The target is a bacterial DUF2442 domain-containing protein: MIISPKKVWFDEDSMWVGLNDARVIGVPLAWFPRLLNATVAERERFELSAFGIHWEHLDEDISVEGLLAGQGDLTRTPIKVA

The starting antibody Fv, numbered sequentially along each chain: VH: QVQLQQSGAELVRPGTSVKISCKASGYTFTNKAIGWVKQRPGHGLEWIGDIDPLNGRINYNEKFKGKATLTADTSSSTAYMQLSSLTSEDSAVYFCATGRRRLRYWGQGTTLTVSS VL: DIQMTQSSSSFSVSLGDRTTITCKASEDISGYVAWFQQKPGNAPRLLISGASTLQTGVPSRFSGSGSGKDYTLSITSLQTEDVATYYCQQTAKLPLTFGGGTKLEIK

Co-folded model of the target and the binder:
Amino acid sequence: MIISPKKVWFDEDSMWVGLNDARVIGVPLAWFPRLLNATVAERERFELSAFGIHWEHLDEDISVEGLLAGQGDLTRTPIKVA
Amino acid sequence: QVQLQQSGAELVRPGTSVKISCKASGYTFTNKAIGWVKQRPGHGLEWIGDIDPLNGRINYNEKFKGKATLTADTSSSTAYMQLSSLTSEDSAVYFCATGRRRLRYWGQGTTLTVSS
Amino acid sequence: DIQMTQSSSSFSVSLGDRTTITCKASEDISGYVAWFQQKPGNAPRLLISGASTLQTGVPSRFSGSGSGKDYTLSITSLQTEDVATYYCQQTAKLPLTFGGGTKLEIK
């Protein structure tokens, strides 16, 4: 069974992902600059897949497997969270 | 409808520079990065780098640092790649494409021929 | 750098058959894989992202799967318009890298 996202929500500085195995993971928005700089409405326009979370409009794709391994966006230098 | 229109084919001499343009339309230019890809027979596809027009952030493949310079002009919705100190190894088709992890929309390609 | 290896440079396949193309990464890429189709004279076309997410407008006979280092593109019921070269790409970390390509031909 592939561990996939079931639910995604945000607070002021974090993204939270509920998984199909009932775990919840939280990661800093600063790991993903396109999410950090997006409006609330833009962040909430995502699609879920077995792989992860996708924002067509923001050009962002996030792997659940990657999040579980503690990975941020390895295609850019991470923005440090204060 | 998203389109990327690249400048036309170039025939240039070794040691010169060339600037290839990639004009975007059909979407908000600052919403997507523009990536650049080199294709040469026998060498497949090589990622050169990308530029994020929202904040000006640029990533280069180390192999192309010093060779390629990426810029973007938000007022004209155009990305540019300058290739310097050209040699025959730079003869290739160069593509621009929208995105970082999903190179969804591609330009038609620009053929560069470097010959003496 | 992450190397992406496509073990076959070409296949000859009959119309209507199922075909798989494989791609192996030199390290774990966490499902960050894209697949492209390219026909001569054209730009590559994105088929699959995130290992398995089919792009809008791509026929459902295409599918992707895999995890860790090992990924596949499958084409069920091969059609004549599927004759092309197929590339995998890892999008996990910089520099982004492509496989060497697999050319499909019709027997």

All structures and outcomes here are computed, so each verdict comes from a prediction and none from an experiment.

The first trial puts heavy-chain p.Ala33Arg into the starting design, which serves as the template. The alanine hydrogen-bonds through its backbone to target Asp59. Relative to the template, the mutation is likely detrimental to binding. No reliable pose emerges, but a long, charged side chain may fit poorly here.

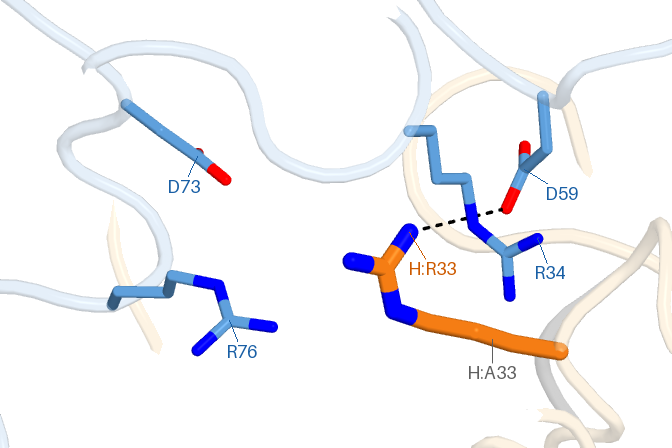
Heavy-chain p.Ala33Arg near target Arg34 and Asp59, with the old side chain gray, the new one orange and target residues blue. Here and below, any dashes link polar atoms that lie close in one sampled model; only those that persist from model to model count as bonds in the text.

Next comes heavy-chain p.Lys32Glu + p.Arg100Tyr. The lysine hydrogen-bonds to the backbone of target Glu56, while the arginine salt-bridges target Glu60 and Asp73 and also contacts Asp59, Thr75 and Arg76. With this pair, the binder is predicted to grip much worse. Its placement is uncertain. Losing positive charge against an acidic surface is a plausible cause, though the mutations cannot be judged separately.

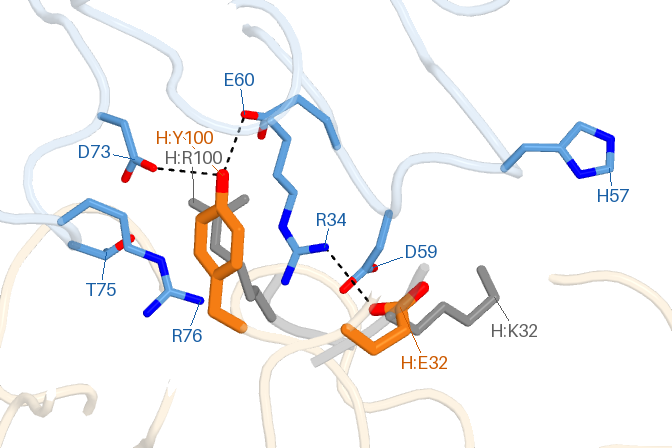
Heavy-chain p.Lys32Glu + p.Arg100Tyr with target Asp59, Glu60 and Asp73.

Light-chain p.Tyr32Ser replaces a ring that lies against target Phe51, Ile62 and Ser63 and hydrogen-bonds to the Ser63 backbone. This variant is expected to be a far weaker binder than the template, and it has no dependable pose. Serine keeps a hydroxyl but probably lacks the reach and surface to cover this patch.

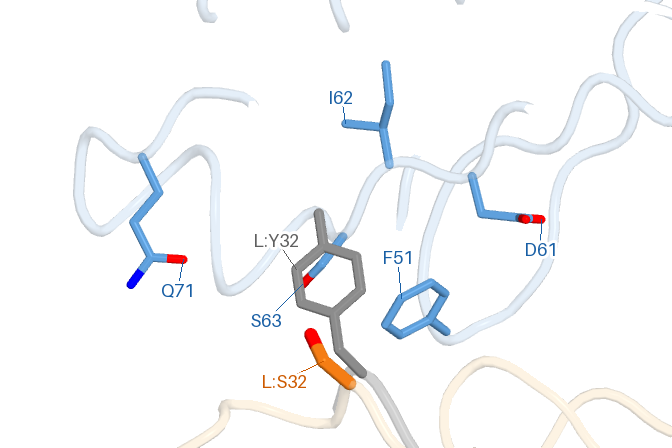
Light-chain p.Tyr32Ser laid onto the template pose, near target Phe51, Ile62 and Ser63.

Heavy-chain p.Arg101Leu alters a CDR-H3 arginine that rests on target Asp61, hydrogen-bonds to its backbone and salt-bridges target Asp73. The mutation is likely very harmful to binding. The complex is not modelled with confidence, but leucine offers neither charge nor side-chain hydrogen bonds to these aspartates.

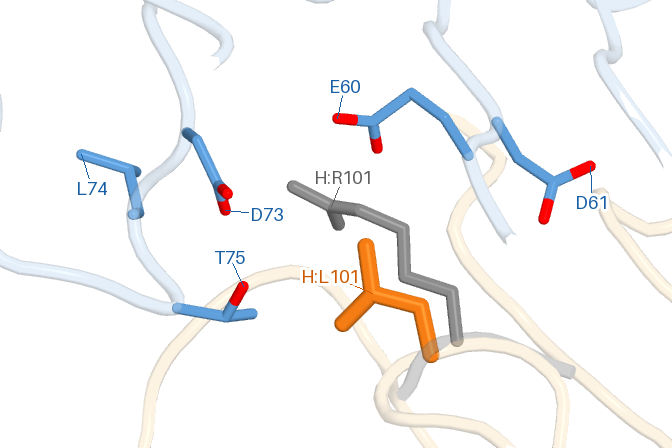
Heavy-chain p.Arg101Leu overlaid on the template pose, with target Asp61 and Asp73.

The next trial combines heavy-chain p.Gly99Asp + light-chain p.Ser30Ala. The glycine grazes target Asp59, while the serine sits against target Glu65 and makes a backbone hydrogen bond to target Ser63. The modelled grip is worse than the template's, and the pose is unresolved. An aspartate beside target Asp59 could be repelled, although either mutation may be responsible.

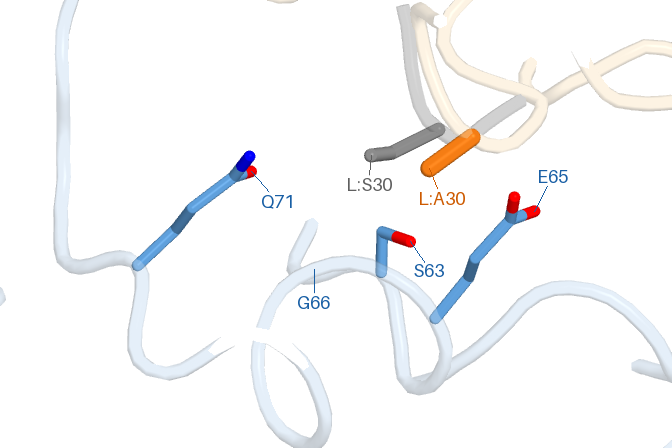
Light-chain p.Ser30Ala laid onto the template pose, near target Ser63 and Glu65.

Heavy-chain p.Arg101Tyr returns to the arginine that engages target Asp61 and Asp73. The variant is a much weaker predicted binder, with no trustworthy pose. Tyrosine can pack and donate a hydrogen bond, yet it fares poorly just as leucine does, suggesting that this site needs arginine's charge or flexible reach.

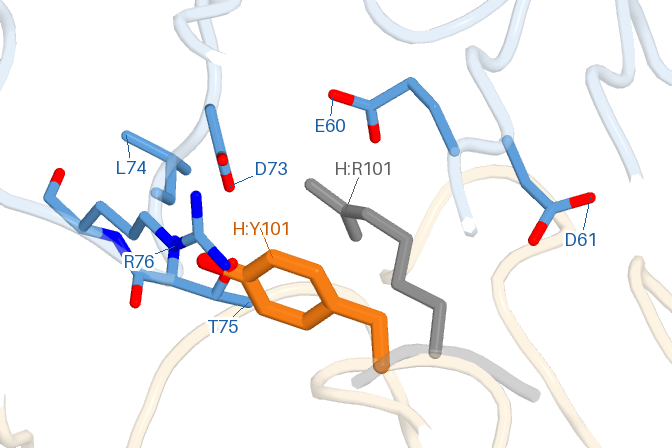
Heavy-chain p.Arg101Tyr overlaid on the template pose, with target Asp61 and Asp73.

In light-chain p.Gly31Thr + p.Lys93Arg, the glycine only skims target Phe51 and Glu65, and the lysine leans on target Leu74. The pair is likely beneficial for binding and becomes the template. The threonine packs against target Phe51 and Glu65 and hydrogen-bonds to Ser63, whereas the arginine hardly reaches Leu74. Light-chain Ala51 also gains contact with target Phe51. Threonine's methyl and hydroxyl seem suited to this partly polar patch, but this trial cannot divide the credit.

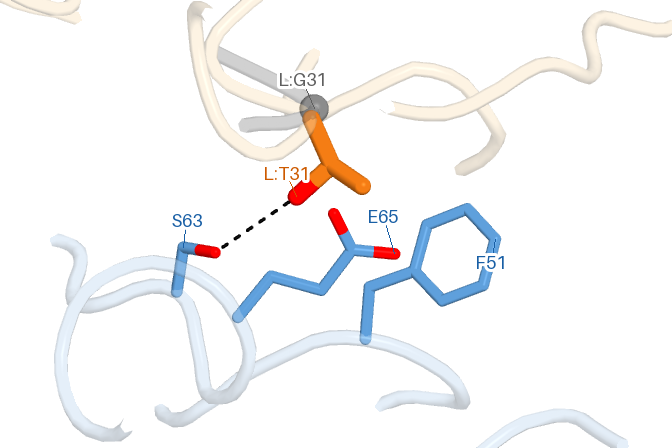
Light-chain p.Gly31Thr with target Phe51, Ser63 and Glu65.

Light-chain p.Ala51Phe enlarges the CDR-L2 alanine that now touches target Phe51. With it, the binder is predicted to hold the target far less well. The new ring still meets target Phe51, but light-chain Thr31 loses that contact, light-chain Tyr32 leaves target Ile62, and heavy-chain Lys32 loses its salt bridge to target Glu56. The extra bulk probably displaces well-placed neighbors.

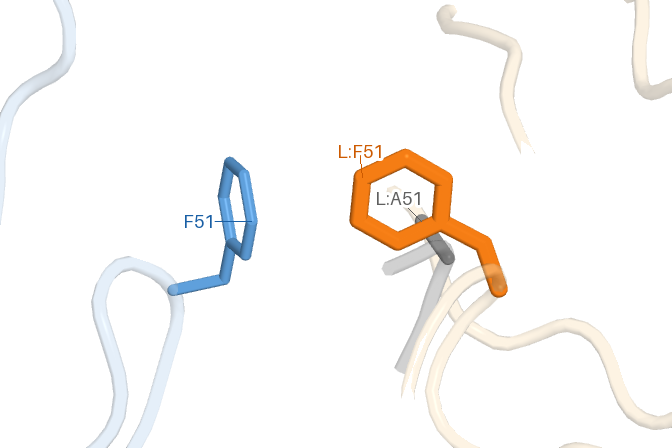
Light-chain p.Ala51Phe beside target Phe51.

Heavy-chain p.Lys32Trp changes a lysine that, in this template, both salt-bridges target Glu56 and hydrogen-bonds to its backbone. The variant is computed to be a far weaker binder, and its position on the target is unclear. A bulky, neutral indole cannot supply the charge pairing, which may explain the loss.

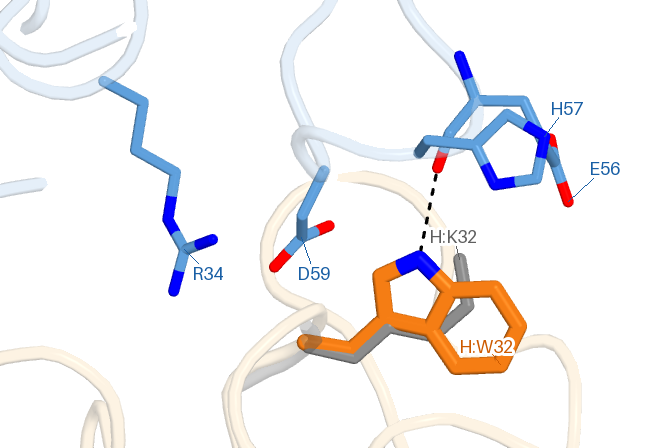
Heavy-chain p.Lys32Trp near target Glu56, His57 and Asp59.

Heavy-chain p.Lys32Arg + light-chain p.Leu94Phe changes the same partner of target Glu56, along with a leucine resting on target Leu74 and Thr75. The combination is likely very detrimental to binding. There is no reliable pose to explain why. Keeping the positive charge is not enough in this pairing, but neither mutation can be blamed individually.

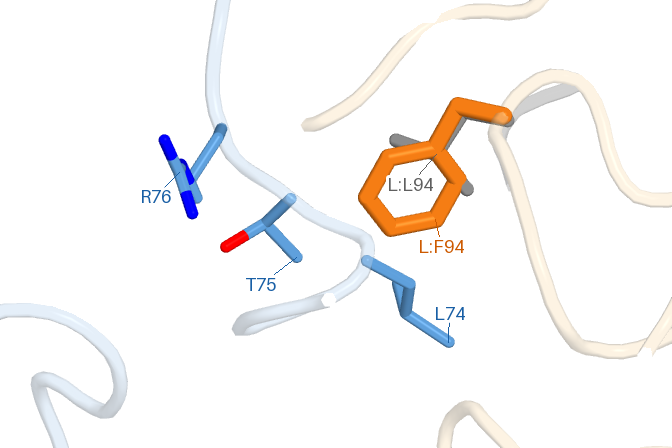
Light-chain p.Leu94Phe laid onto the template pose, near target Leu74 and Thr75.

Heavy-chain p.Arg100Met replaces an arginine whose only clear contact in this template is with target Leu74. The predicted grip is much worse, with no settled pose. Methionine should suit a leucine neighbor, so that contact does not explain the result. The arginine's charge may matter, given its salt bridges to target Glu60 and Asp73 in the starting design.

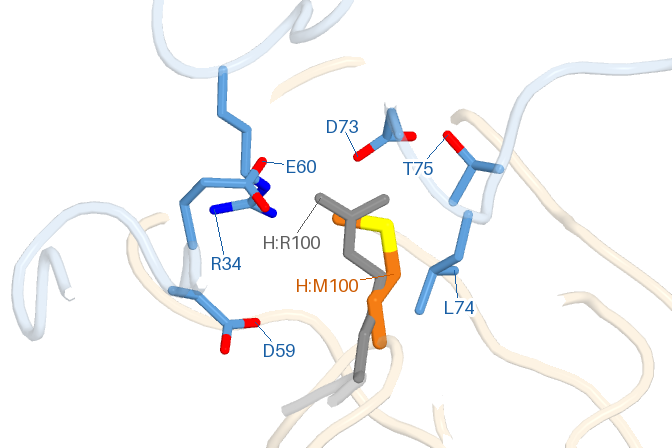
Heavy-chain p.Arg100Met overlaid on the template pose, with target Glu60, Asp73 and Leu74.

Light-chain p.Thr31Asn + p.Tyr32Phe alters adjacent CDR-L1 residues. The threonine contacts target Phe51, Ser63 and Glu65, and the tyrosine covers target Ile62 and Ser63, hydrogen-bonding to the latter's backbone. This variant is expected to be a far weaker binder and cannot be placed confidently. Loss of the threonine's branched shape, the tyrosine's hydroxyl or both could be responsible.

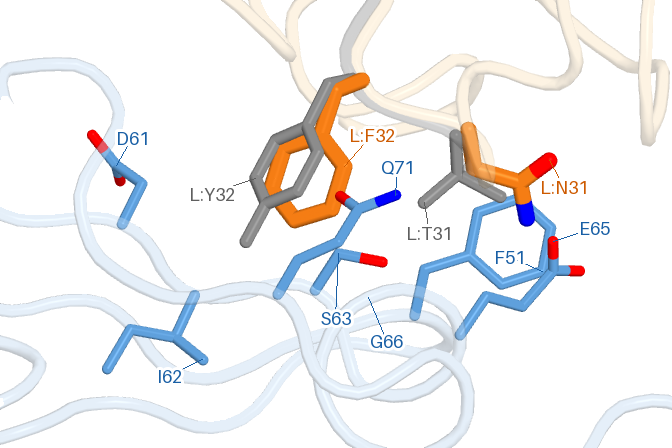
Light-chain p.Thr31Asn + p.Tyr32Phe laid onto the template pose, near target Phe51, Ile62, Ser63 and Glu65.

Light-chain p.Thr91Val changes a CDR-L3 residue that just brushes target Leu74. The mutation is likely neutral for binding, and the template stays as it is. Valine has a similar shape and makes equally marginal contact, so the hydroxyl appears to contribute little.

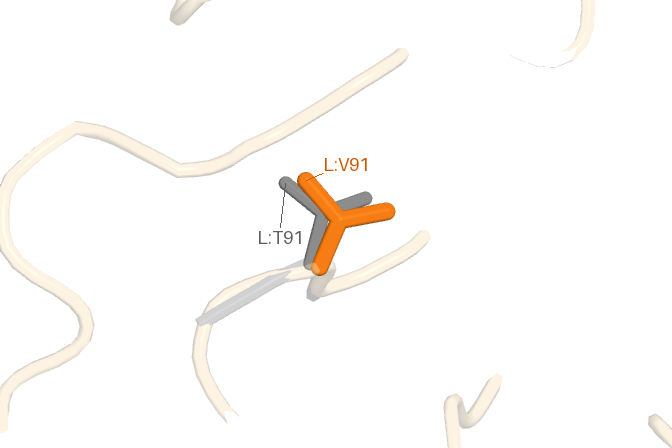
Light-chain p.Thr91Val, with no target residue close enough to be drawn.

Light-chain p.Ser30Leu replaces a serine that sits against target Glu65, hydrogen-bonds to target Gln71 and bonds through its backbone to target Ser63. With this mutation, the binder is predicted to grip better, and it becomes the template. Leucine keeps the backbone bond and spreads over target Glu65, Gly66 and Ala69. The small glycine and alanine probably leave room on this helix for a nonpolar side chain, whose packing outweighs the lost Gln71 bond.

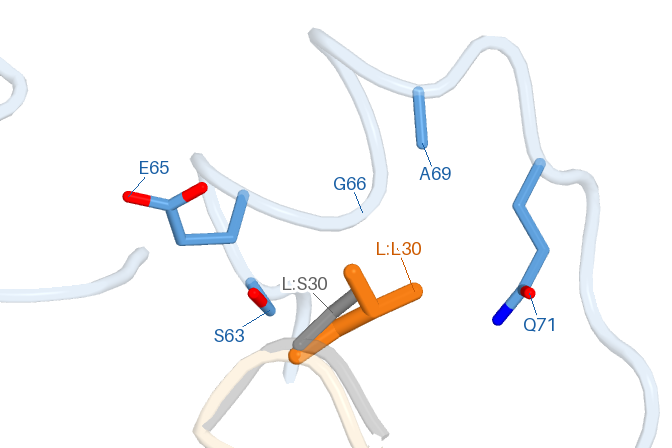
Light-chain p.Ser30Leu with target Ser63, Glu65, Gly66 and Ala69.

Heavy-chain p.Ala33Arg is now tried on this template, where the alanine still makes its backbone bond to target Asp59. The variant is a weaker predicted binder. The arginine keeps that bond and adds a salt bridge to Asp59, but it also approaches the positively charged target Arg34, which loses contact with heavy-chain Thr30 and Leu54. Repulsion and crowding plausibly cost more than the salt bridge earns, consistent with the first trial.

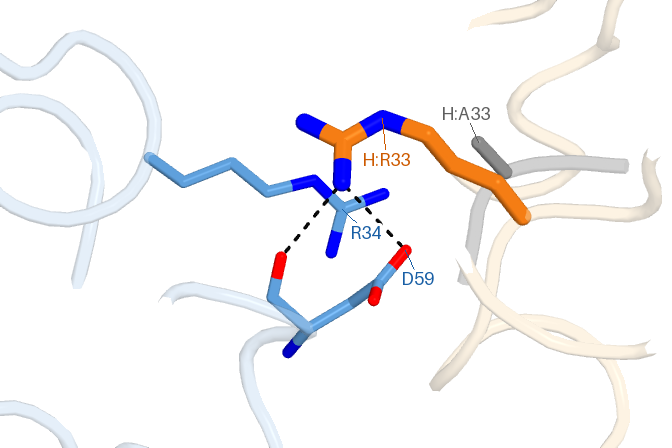
Heavy-chain p.Ala33Arg with target Arg34 and Asp59.

Light-chain p.Thr31Gly restores the starting residue in place of the threonine that contacts target Phe51, Ser63 and Glu65. The reversal is likely very harmful to binding. Glycine scarcely reaches Phe51 or Glu65 and loses the Ser63 bond, while light-chain Tyr32 and Ala51 lose their packing on target Ile62 and Phe51, respectively. This isolates the threonine's value in the current template and suggests that it also steadies its neighbors.

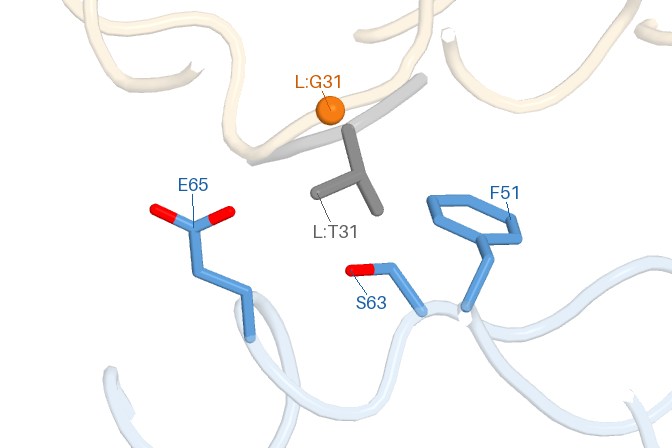
Light-chain p.Thr31Gly near target Phe51, Ser63 and Glu65.

In heavy-chain p.Lys32Phe + light-chain p.Leu94Val, the lysine pairs with target Glu56 and lies against Asp59, while the leucine touches target Thr75 and shares a backbone hydrogen bond with Leu74. The binder is expected to grip far worse, and no convincing pose appears. Losing the lysine's salt bridge would fit the tryptophan result, though the shorter valine may also contribute.

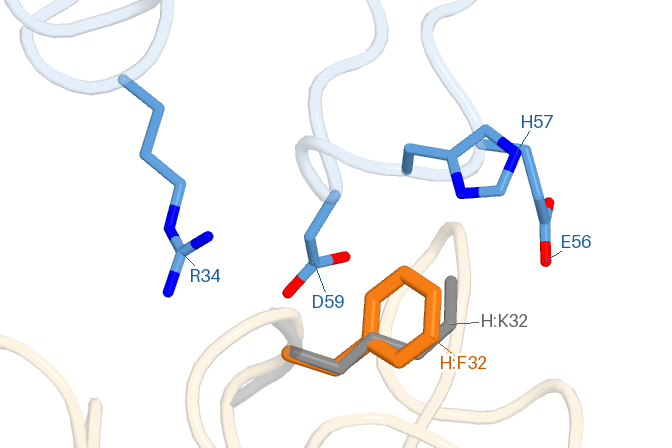
Heavy-chain p.Lys32Phe laid onto the template pose, near target Glu56 and Asp59.

Light-chain p.Leu94Tyr changes that same leucine, with its contacts to target Leu74 and Thr75, on its own. This variant is predicted to be a much stronger binder than the template and is kept. Tyrosine gives up the backbone bond but packs on both residues, and heavy-chain Arg57 gains packing and a hydrogen bond with target Thr75. The broad ring probably covers this loop more fully. Phenylalanine was tested only alongside heavy-chain p.Lys32Arg, so the hydroxyl's role remains open.

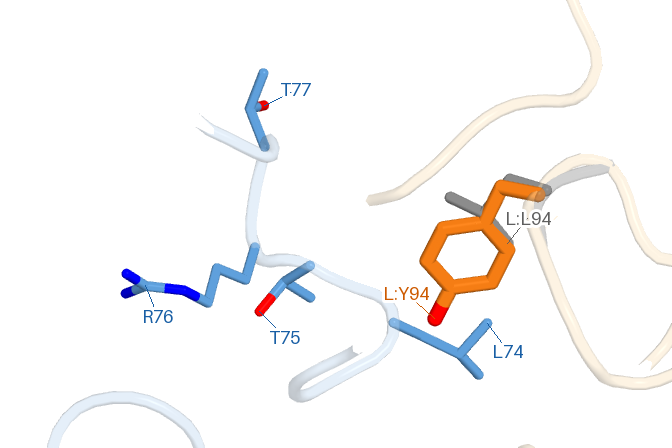
Light-chain p.Leu94Tyr with target Leu74, Thr75, Arg76 and Thr77.

The best design carries light-chain p.Ser30Leu + p.Gly31Thr + p.Lys93Arg + p.Leu94Tyr and an unchanged heavy chain. Its interface is modelled with confidence, and it is predicted to bind far better than the starting design.

Its sequence is: VH: QVQLQQSGAELVRPGTSVKISCKASGYTFTNKAIGWVKQRPGHGLEWIGDIDPLNGRINYNEKFKGKATLTADTSSSTAYMQLSSLTSEDSAVYFCATGRRRLRYWGQGTTLTVSS VL: DIQMTQSSSSFSVSLGDRTTITCKASEDILTYVAWFQQKPGNAPRLLISGASTLQTGVPSRFSGSGSGKDYTLSITSLQTEDVATYYCQQTARYPLTFGGGTKLEIK

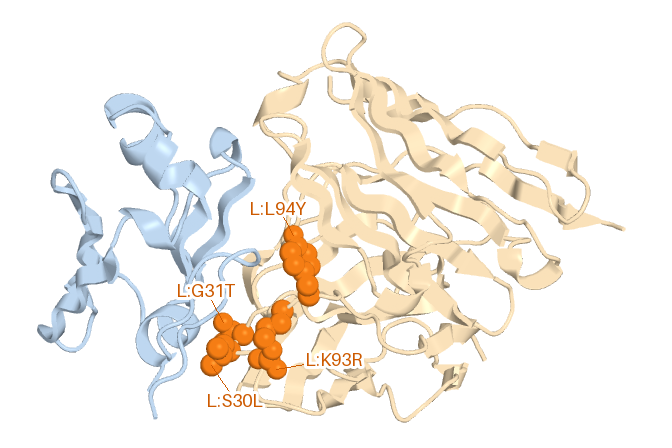
The whole final complex, with the target pale blue, the binder pale orange and the side chains that differ from the start as orange spheres.

Against this target, the predictions favor a positively charged heavy chain facing the acidic surface. Heavy-chain Lys32 pairs with target Glu56, heavy-chain Arg100 with target Glu60 and Asp73, and heavy-chain Arg101 lies along target Asp61. Heavy-chain Arg102, which salt-bridges target Glu56 and Asp61, and heavy-chain Asp52, which salt-bridges target Arg34, also contribute contacts but remain untested.

On the light chain, the predictions favor closely fitted packing: Leu30 on the target helix at Gly66 and Ala69, Thr31 between target Phe51, Ser63 and Glu65, Tyr32 over target Ile62 and Ser63, and Tyr94 on target Leu74 and Thr75. Light-chain position 91 tolerates valine, and light-chain Arg93 has no demonstrated benefit of its own.

The predictions argue against neutral replacements for heavy-chain Lys32, Arg100 or Arg101, and against shrinking light-chain Thr31 or Tyr32. They also favor keeping alanine at heavy-chain position 33 and light-chain position 51, where the larger side chains tried make contacts of their own but appear to disrupt those around them.